Antibody Fv variants against a Devosiaceae DUF3572 protein

The site on this DUF3572 domain-containing protein from Devosiaceae posed a mixed chemical problem. Its largely helical surface placed leucine, alanine, methionine and proline beside glutamate and arginine, so an antibody had to cover nonpolar groups while leaving the neighbouring charges either solvated or paired. All structures and binding effects here came from prediction, so they are plausible estimates rather than measurements.

Target sequence: MGSALHLRDTLENNAQSLADLCLGYLAENPEELARFMDHAGYDPAALRGAVGSRHLATGLIDYFASNETILLALCANAGIRPEEFMRVWQRLNPAG

Starting Fv: VH: EVQLVQSGAEVKKPGSSVKVSCKASGGNFLFDHFSWVRQAPGQGLEWMGGIFMILDHINYAQKFQGRVTITADESTSTAYMELSSLRSEDTAVYYCARIASDGTNELSWGQGTLVTVSS VL: NFMLTQPHSVSESPGKTVTISCTRSSGNIGSSSIYWYQQRPGSAPTTVIYRDTYRQSGVPDRFSGSIDSSSNSASLTISGLKTEDEADYYCQSFKIIEGPGVFGGGTKLTVL

Folding the sequences together gives this model.
Amino acid sequence: MGSALHLRDTLENNAQSLADLCLGYLAENPEELARFMDHAGYDPAALRGAVGSRHLATGLIDYFASNETILLALCANAGIRPEEFMRVWQRLNPAG
Amino acid sequence: EVQLVQSGAEVKKPGSSVKVSCKASGGNFLFDHFSWVRQAPGQGLEWMGGIFMILDHINYAQKFQGRVTITADESTSTAYMELSSLRSEDTAVYYCARIASDGTNELSWGQGTLVTVSS
Amino acid sequence: NFMLTQPHSVSESPGKTVTISCTRSSGNIGSSSIYWYQQRPGSAPTTVIYRDTYRQSGVPDRFSGSIDSSSNSASLTISGLKTEDEADYYCQSFKIIEGPGVFGGGTKLTVL
């Protein structure tokens, strides 16, 4: 799971790849996972059902984009640049 | 404080199955990750697989794929590992290990369960 | 798919410092969490270091963990060695979602 972003992939594929990285980070940081779930209104069953969905992916990307500390940690762990992450976020939020 | 208590030692015949339990107390079971690790006599530690409870996400070590089944029962706060088609080389102490969501993120070990496979 | 390599054994005198290495064969050491375990003969392992550098509660501060990206390795350092530190020590690389949990081969520490 080295590089998650590819310039030729669709926005949807890149968004899902980032969401998977975000979820992996939260799995390693259970207090942050709990904070995300409270922030986004997920209970455990709802979260399980949402894995892989566009709605969860958007929510995960938004959560990390709005928290520089965990964004930088995620990017360092995944070997991606924060600018690459933010480009995907901006494309998901063009009016922004 | 988080405690892990495993089921007692077992003696099994080749070709049978064993199911080891690991009961957790303290913490929030749903946010936990459980690993199963074994140690054959005189050998090192070997990871078998694990489960991340909140996502019901299970990983198996490739060596054990097809023979190991990891499950959990939220209502009793108990994780399980079942190993099938037992052979003599499966004789080992089987450990559970837990990353608890009690604010520490520390990793705790069960006391171990000796499984002896002999004819 | 990667291996973690530890020295088979290390020895040192009481009061001295020892460092046990854990070198990853491929991929980055920093891409996963590194754990260190102590195991005395006949006992279950106990955790010394979790998530690279954090000491488990009850572990003396003379134990420390570190990551060196340039050598692609993790290290457990034990200063002020005591005879009670004599044990087997294992490193483990672990990622909860991706797995696999990979153990090093273990290091027997002898305190002479």

Residues are numbered sequentially along each chain, without an antibody numbering scheme. Each variant was compared with the parent, meaning the best design up to that point.

1. Heavy-chain I54Y + light-chain R51Q. In CDR-H2, I54 lay against target M37 and P44 and made a backbone hydrogen bond to target R48, while R51 grazed target E28 and N29. The variant was predicted to bind far more weakly, and the parent was kept. It could not be placed reliably on the target. Tyrosine may have been too bulky for the space around I54, although the two replacements were not separated.

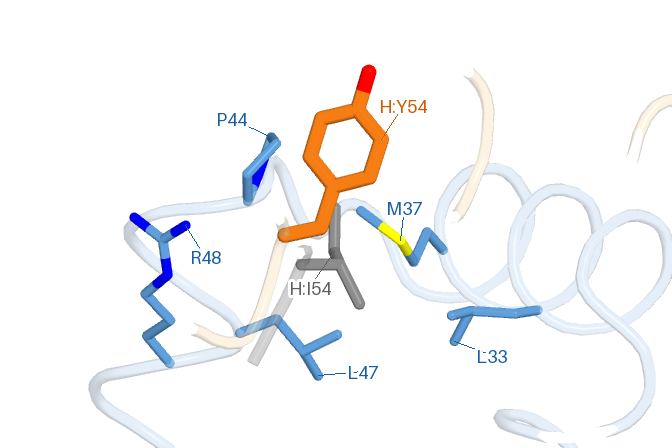
Heavy-chain I54Y is overlaid on the parent's pose, with the old side chain gray, the new one orange, and target L33, M37, P44, L47 and R48 blue. Throughout, dashed lines are the polar contacts of just the one model drawn; some don't hold up in repeat predictions, and the text doesn't count them.

2. Heavy-chain N105Y + light-chain S31D. N105 in CDR-H3 rested on target P30, and S31 had no consistent partner. Predicted affinity was about the same, so neither replacement was retained. Y105 reached target N29 as well as P30, and D31 brushed target M1. The extra contact apparently offered little net benefit.

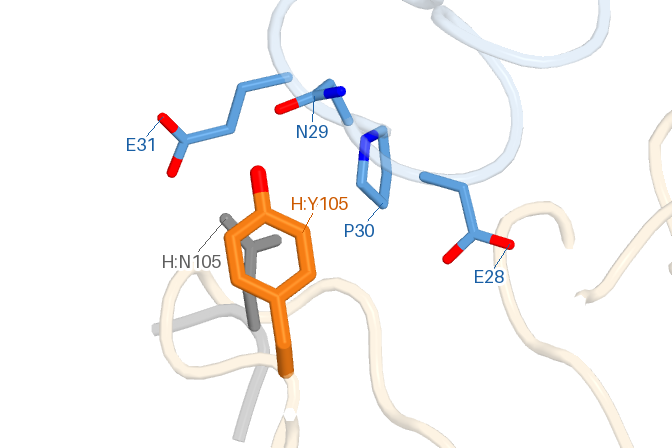
Heavy-chain N105Y is shown with target E28, N29, P30 and E31.

3. Heavy-chain L55I. This CDR-H2 leucine sat against target L23 and L47. The predicted effect was roughly neutral, and the parent stayed. Isoleucine kept both partners and also met target V51, suggesting that this nonpolar patch accepted either branching pattern in a side chain of the same size.

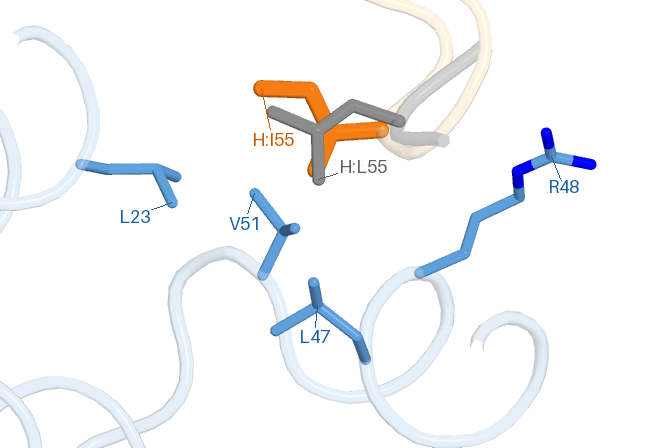
Heavy-chain L55I appears beside target L23, L47, R48 and V51.

4. Heavy-chain I54W + L55D. I54 covered target M37 and P44, with its backbone bond to R48, and L55 covered target L23 and L47. The pair was predicted to impair binding severely and was dropped. No dependable pose emerged. Crowding by tryptophan, the cost of burying aspartate among leucines, or both could have been responsible.

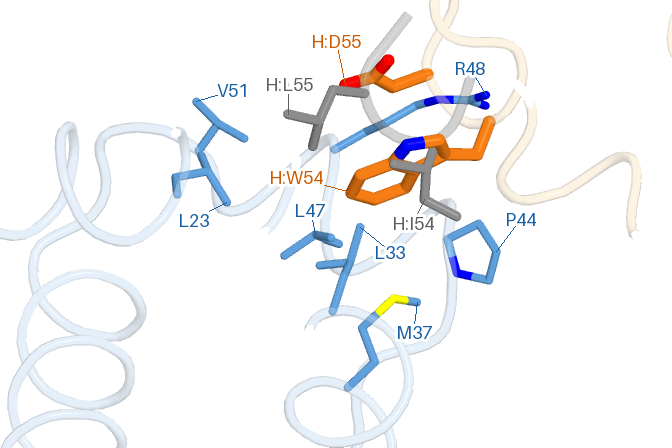
Heavy-chain I54W + L55D is laid onto the parent's pose near target L23, M37, P44, L47 and R48.

5. Heavy-chain I54E. The isoleucine facing target M37 and P44 was replaced on its own. Predicted affinity was much lower, and I54 remained. The modelled complex was too uncertain to assign contacts. Glutamate probably lost the nonpolar packing and brought a charge that methionine and proline could not satisfy, even with target R48 nearby.

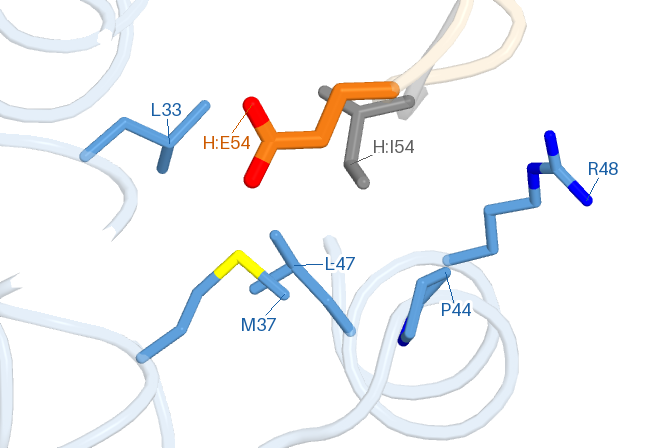
Heavy-chain I54E is superimposed on the parent's pose among target L33, M37, P44, L47 and R48.

6. Heavy-chain F31E + light-chain E98V. F31 in CDR-H1 spanned target L33, A34 and M37, whereas E98 only skimmed target M1. The predicted effect was strongly negative, and the variant was set aside. Its binding geometry was unresolved. Exchanging an aromatic ring for a carboxylate on a hydrophobic helix face seemed the likelier cause, though E98V could have contributed.

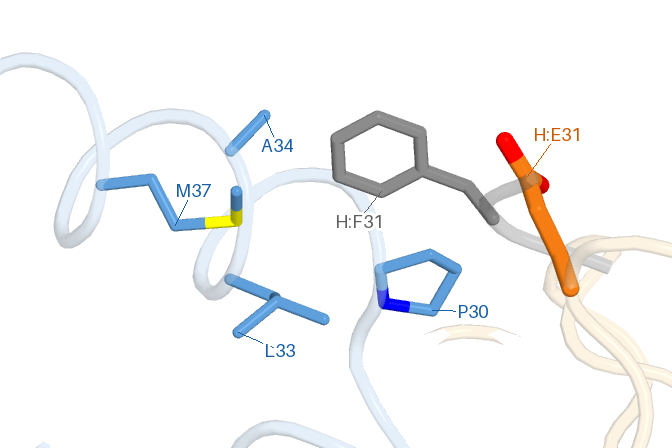
Heavy-chain F31E is drawn with target P30, L33, A34 and M37.

7. Heavy-chain M53P. M53 in CDR-H2 engaged the target only through a backbone hydrogen bond to R48. The variant was predicted to bind far more tightly and became the parent. P53 kept that bond, while heavy-chain N105 lost its packing against target P30, so the contacts did not explain the gain. Proline restricts backbone rotation and may have held the loop in a shape suited to binding.

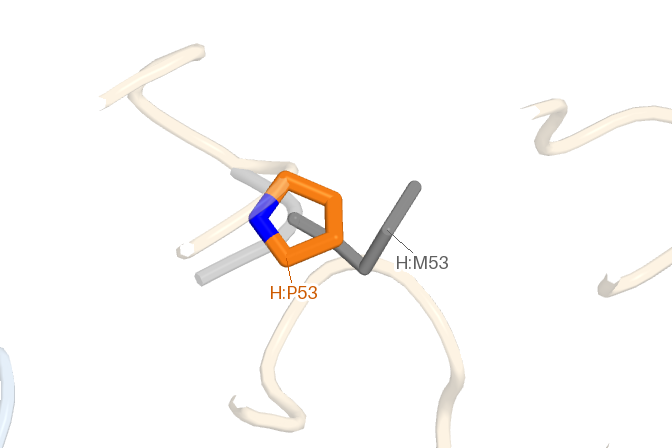
Heavy-chain M53P is shown with no target residue near enough to be drawn.

8. Light-chain I97N. In CDR-L3, I97 lay over target G24 and A27. Predicted affinity was far lower, and the parent was unchanged. No trustworthy placement was obtained. Glycine and alanine offer no side-chain hydrogen bonds, so asparagine probably gave up hydrophobic contact without finding a partner for its amide.

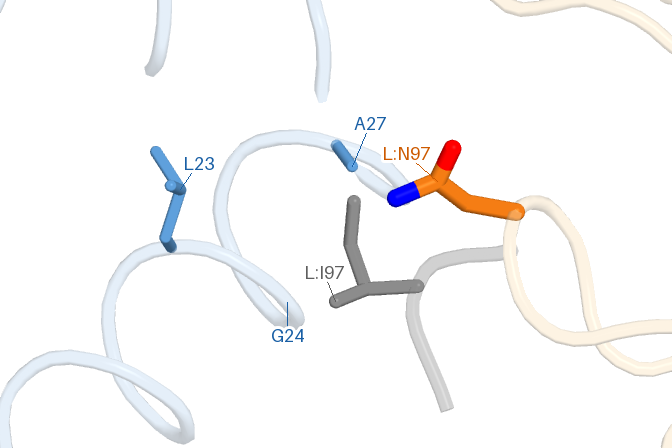
Light-chain I97N appears with target L23, G24 and A27.

9. Heavy-chain F52R + light-chain I97L. F52 in CDR-H2 pressed against target A27 and L33, and I97 against target G24 and A27. The combination was predicted to bind much more weakly and was not carried forward. Its contacts could not be read reliably. Placing arginine on a nonpolar surface was chemically the harsher change, but this variant did not isolate it.

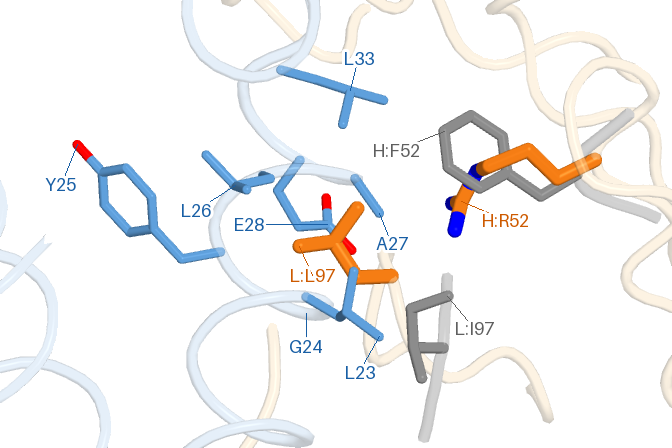
Heavy-chain F52R + light-chain I97L is overlaid on the parent's pose beside target L23, G24, A27, E28 and L33.

10. Heavy-chain T104S + light-chain F94L. Neither T104 in CDR-H3 nor F94 in CDR-L3 touched the target consistently. The predicted effect was negative, and both original residues were kept. S104 still had no steady partner, and L94 made only glancing contact with target E28. The contacts left the loss unexplained, although either original residue might have helped support its loop.

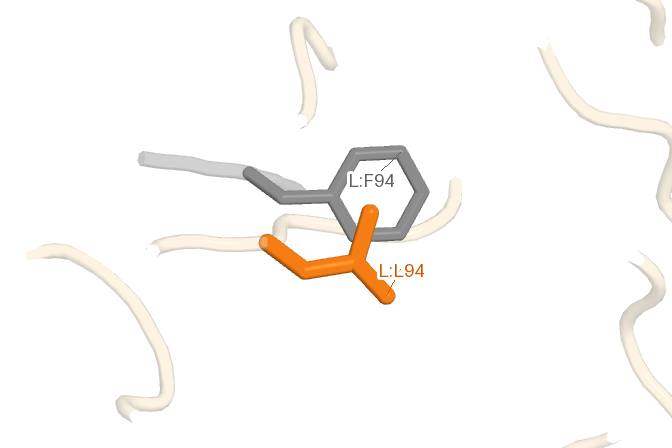
Light-chain F94L is shown without target residues, none being close enough to draw.

11. Heavy-chain I54W + D56K. I54 contacted target M37 and P44 and bonded through the backbone to R48, which its CDR-H2 neighbour D56 touched only lightly in this parent. These replacements were predicted to impair binding greatly and were discarded. The pose was indeterminate. Tryptophan may again have been too large, and lysine may have been repelled by target R48.

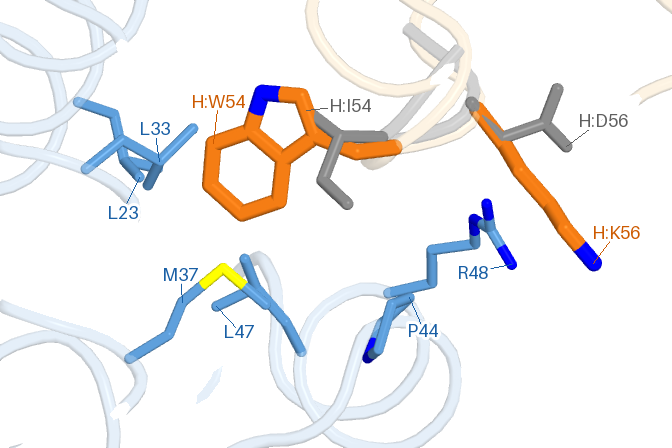
Heavy-chain I54W + D56K is laid onto the parent's pose with target L23, L33, M37, P44, L47 and R48.

12. Heavy-chain L55W + light-chain I96R. L55 met target L23 and L47, while I96 in CDR-L3 rested on target A27 and E28 and made a backbone hydrogen bond to the latter. Predicted affinity was much lower, so the parent stood. No credible arrangement of the complex resulted. Tryptophan could have crowded the leucine patch, or arginine could have disrupted packing despite the neighbouring glutamate.

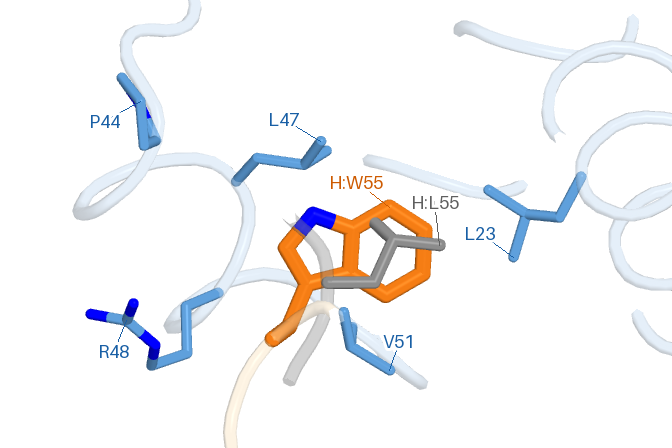
Heavy-chain L55W is drawn beside target L23, P44, L47, R48 and V51.

13. Heavy-chain I54V + light-chain N28R. I54 sat on target M37 and P44 with its backbone bond to R48, and N28 in CDR-L1 had no persistent target contact. The pair was predicted to improve binding, and both replacements entered the parent. V54 preserved the same interactions, and light-chain R28 found no steady partner, so the contacts gave no clear reason. Valine may have fitted a tight space more easily, or arginine may have added longer-range attraction to the target's acidic residues.

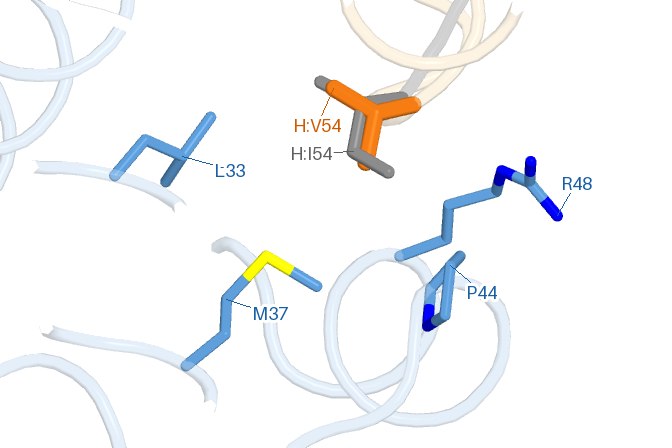
Heavy-chain I54V appears with target L33, M37, P44 and R48.

14. Light-chain S33F + I97L. S33 in CDR-L1 made no regular contact, and I97 covered target G24 and A27. The variant was predicted to bind more tightly and replaced the parent. F33 lay against target E28, and L97 against target L23 and A27. Light-chain K95 also gained contact with target E28, while heavy-chain N105 lost a hydrogen bond to that residue's backbone. Fuller packing around the glutamate or a better leucine fit could have helped, and neither replacement could be credited alone. The presence of L97 here also pointed to heavy-chain F52R as the main liability in variant 9.

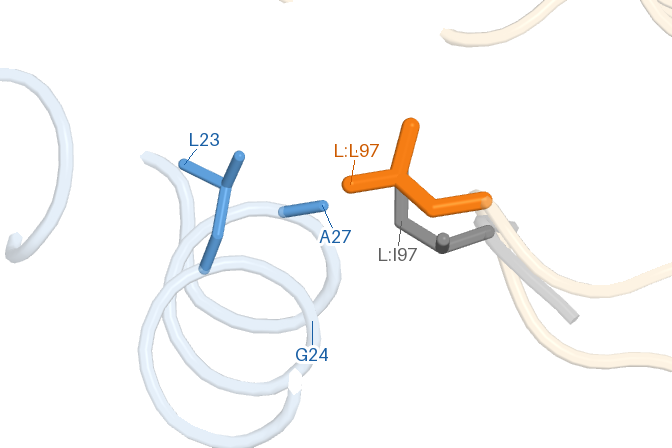
Light-chain I97L is shown beside target L23, G24 and A27.

15. Heavy-chain D56E. In this parent, D56 lay against target R48. Predicted affinity was essentially unchanged, and aspartate was retained. E56 kept the contact and formed a salt bridge with the arginine. The costs of desolvating the charges and ordering a longer side chain may have offset that attraction.

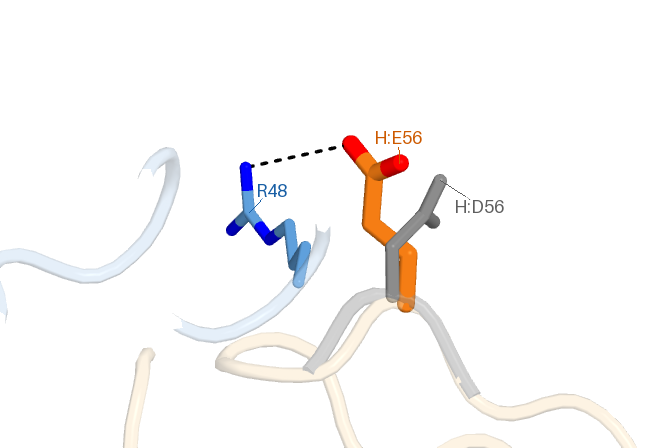
Heavy-chain D56E is drawn with target R48.

The best design overall was variant 14, which carried heavy-chain M53P + I54V and light-chain N28R + S33F + I97L. It was predicted to bind far more tightly than the starting Fv, and its interface was modelled with confidence.

Final Fv: VH: EVQLVQSGAEVKKPGSSVKVSCKASGGNFLFDHFSWVRQAPGQGLEWMGGIFPVLDHINYAQKFQGRVTITADESTSTAYMELSSLRSEDTAVYYCARIASDGTNELSWGQGTLVTVSS VL: NFMLTQPHSVSESPGKTVTISCTRSSGRIGSSFIYWYQQRPGSAPTTVIYRDTYRQSGVPDRFSGSIDSSSNSASLTISGLKTEDEADYYCQSFKILEGPGVFGGGTKLTVL

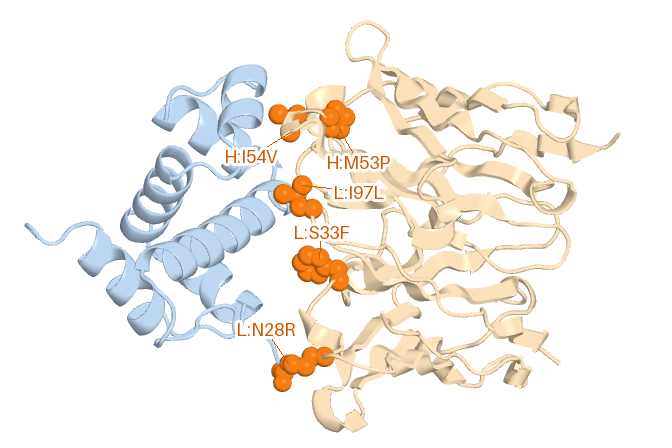
The whole final complex is shown with the target pale blue, the binder pale orange, and side chains that differ from the start as orange spheres.

For this target, the predictions favored a closely fitted nonpolar interface secured by backbone hydrogen bonds. On the heavy chain, that meant aromatic F31 and F52 over the target surface from A27 to M37, a compact aliphatic residue at 54 against target M37 and P44, and leucine or isoleucine at 55 against target L23 and L47. Proline was strongly favored over methionine at heavy-chain 53, perhaps for loop shape, and either acidic residue served at 56 beside target R48.

On the light chain, the favored design placed aliphatic residues at 96 and 97 around target A27. It surrounded target E28 with light-chain F33, K95 and I96 and a salt bridge from light-chain R51, although their separate contributions were not established. The predictions argued against charged or polar side chains at the nonpolar contacts, most directly at heavy-chain 54 and light-chain 97. Large aromatics at heavy-chain 54 or 55 also appeared unfavorable, though they were tried only alongside other replacements. An added contact or salt bridge was not in itself enough to raise predicted affinity.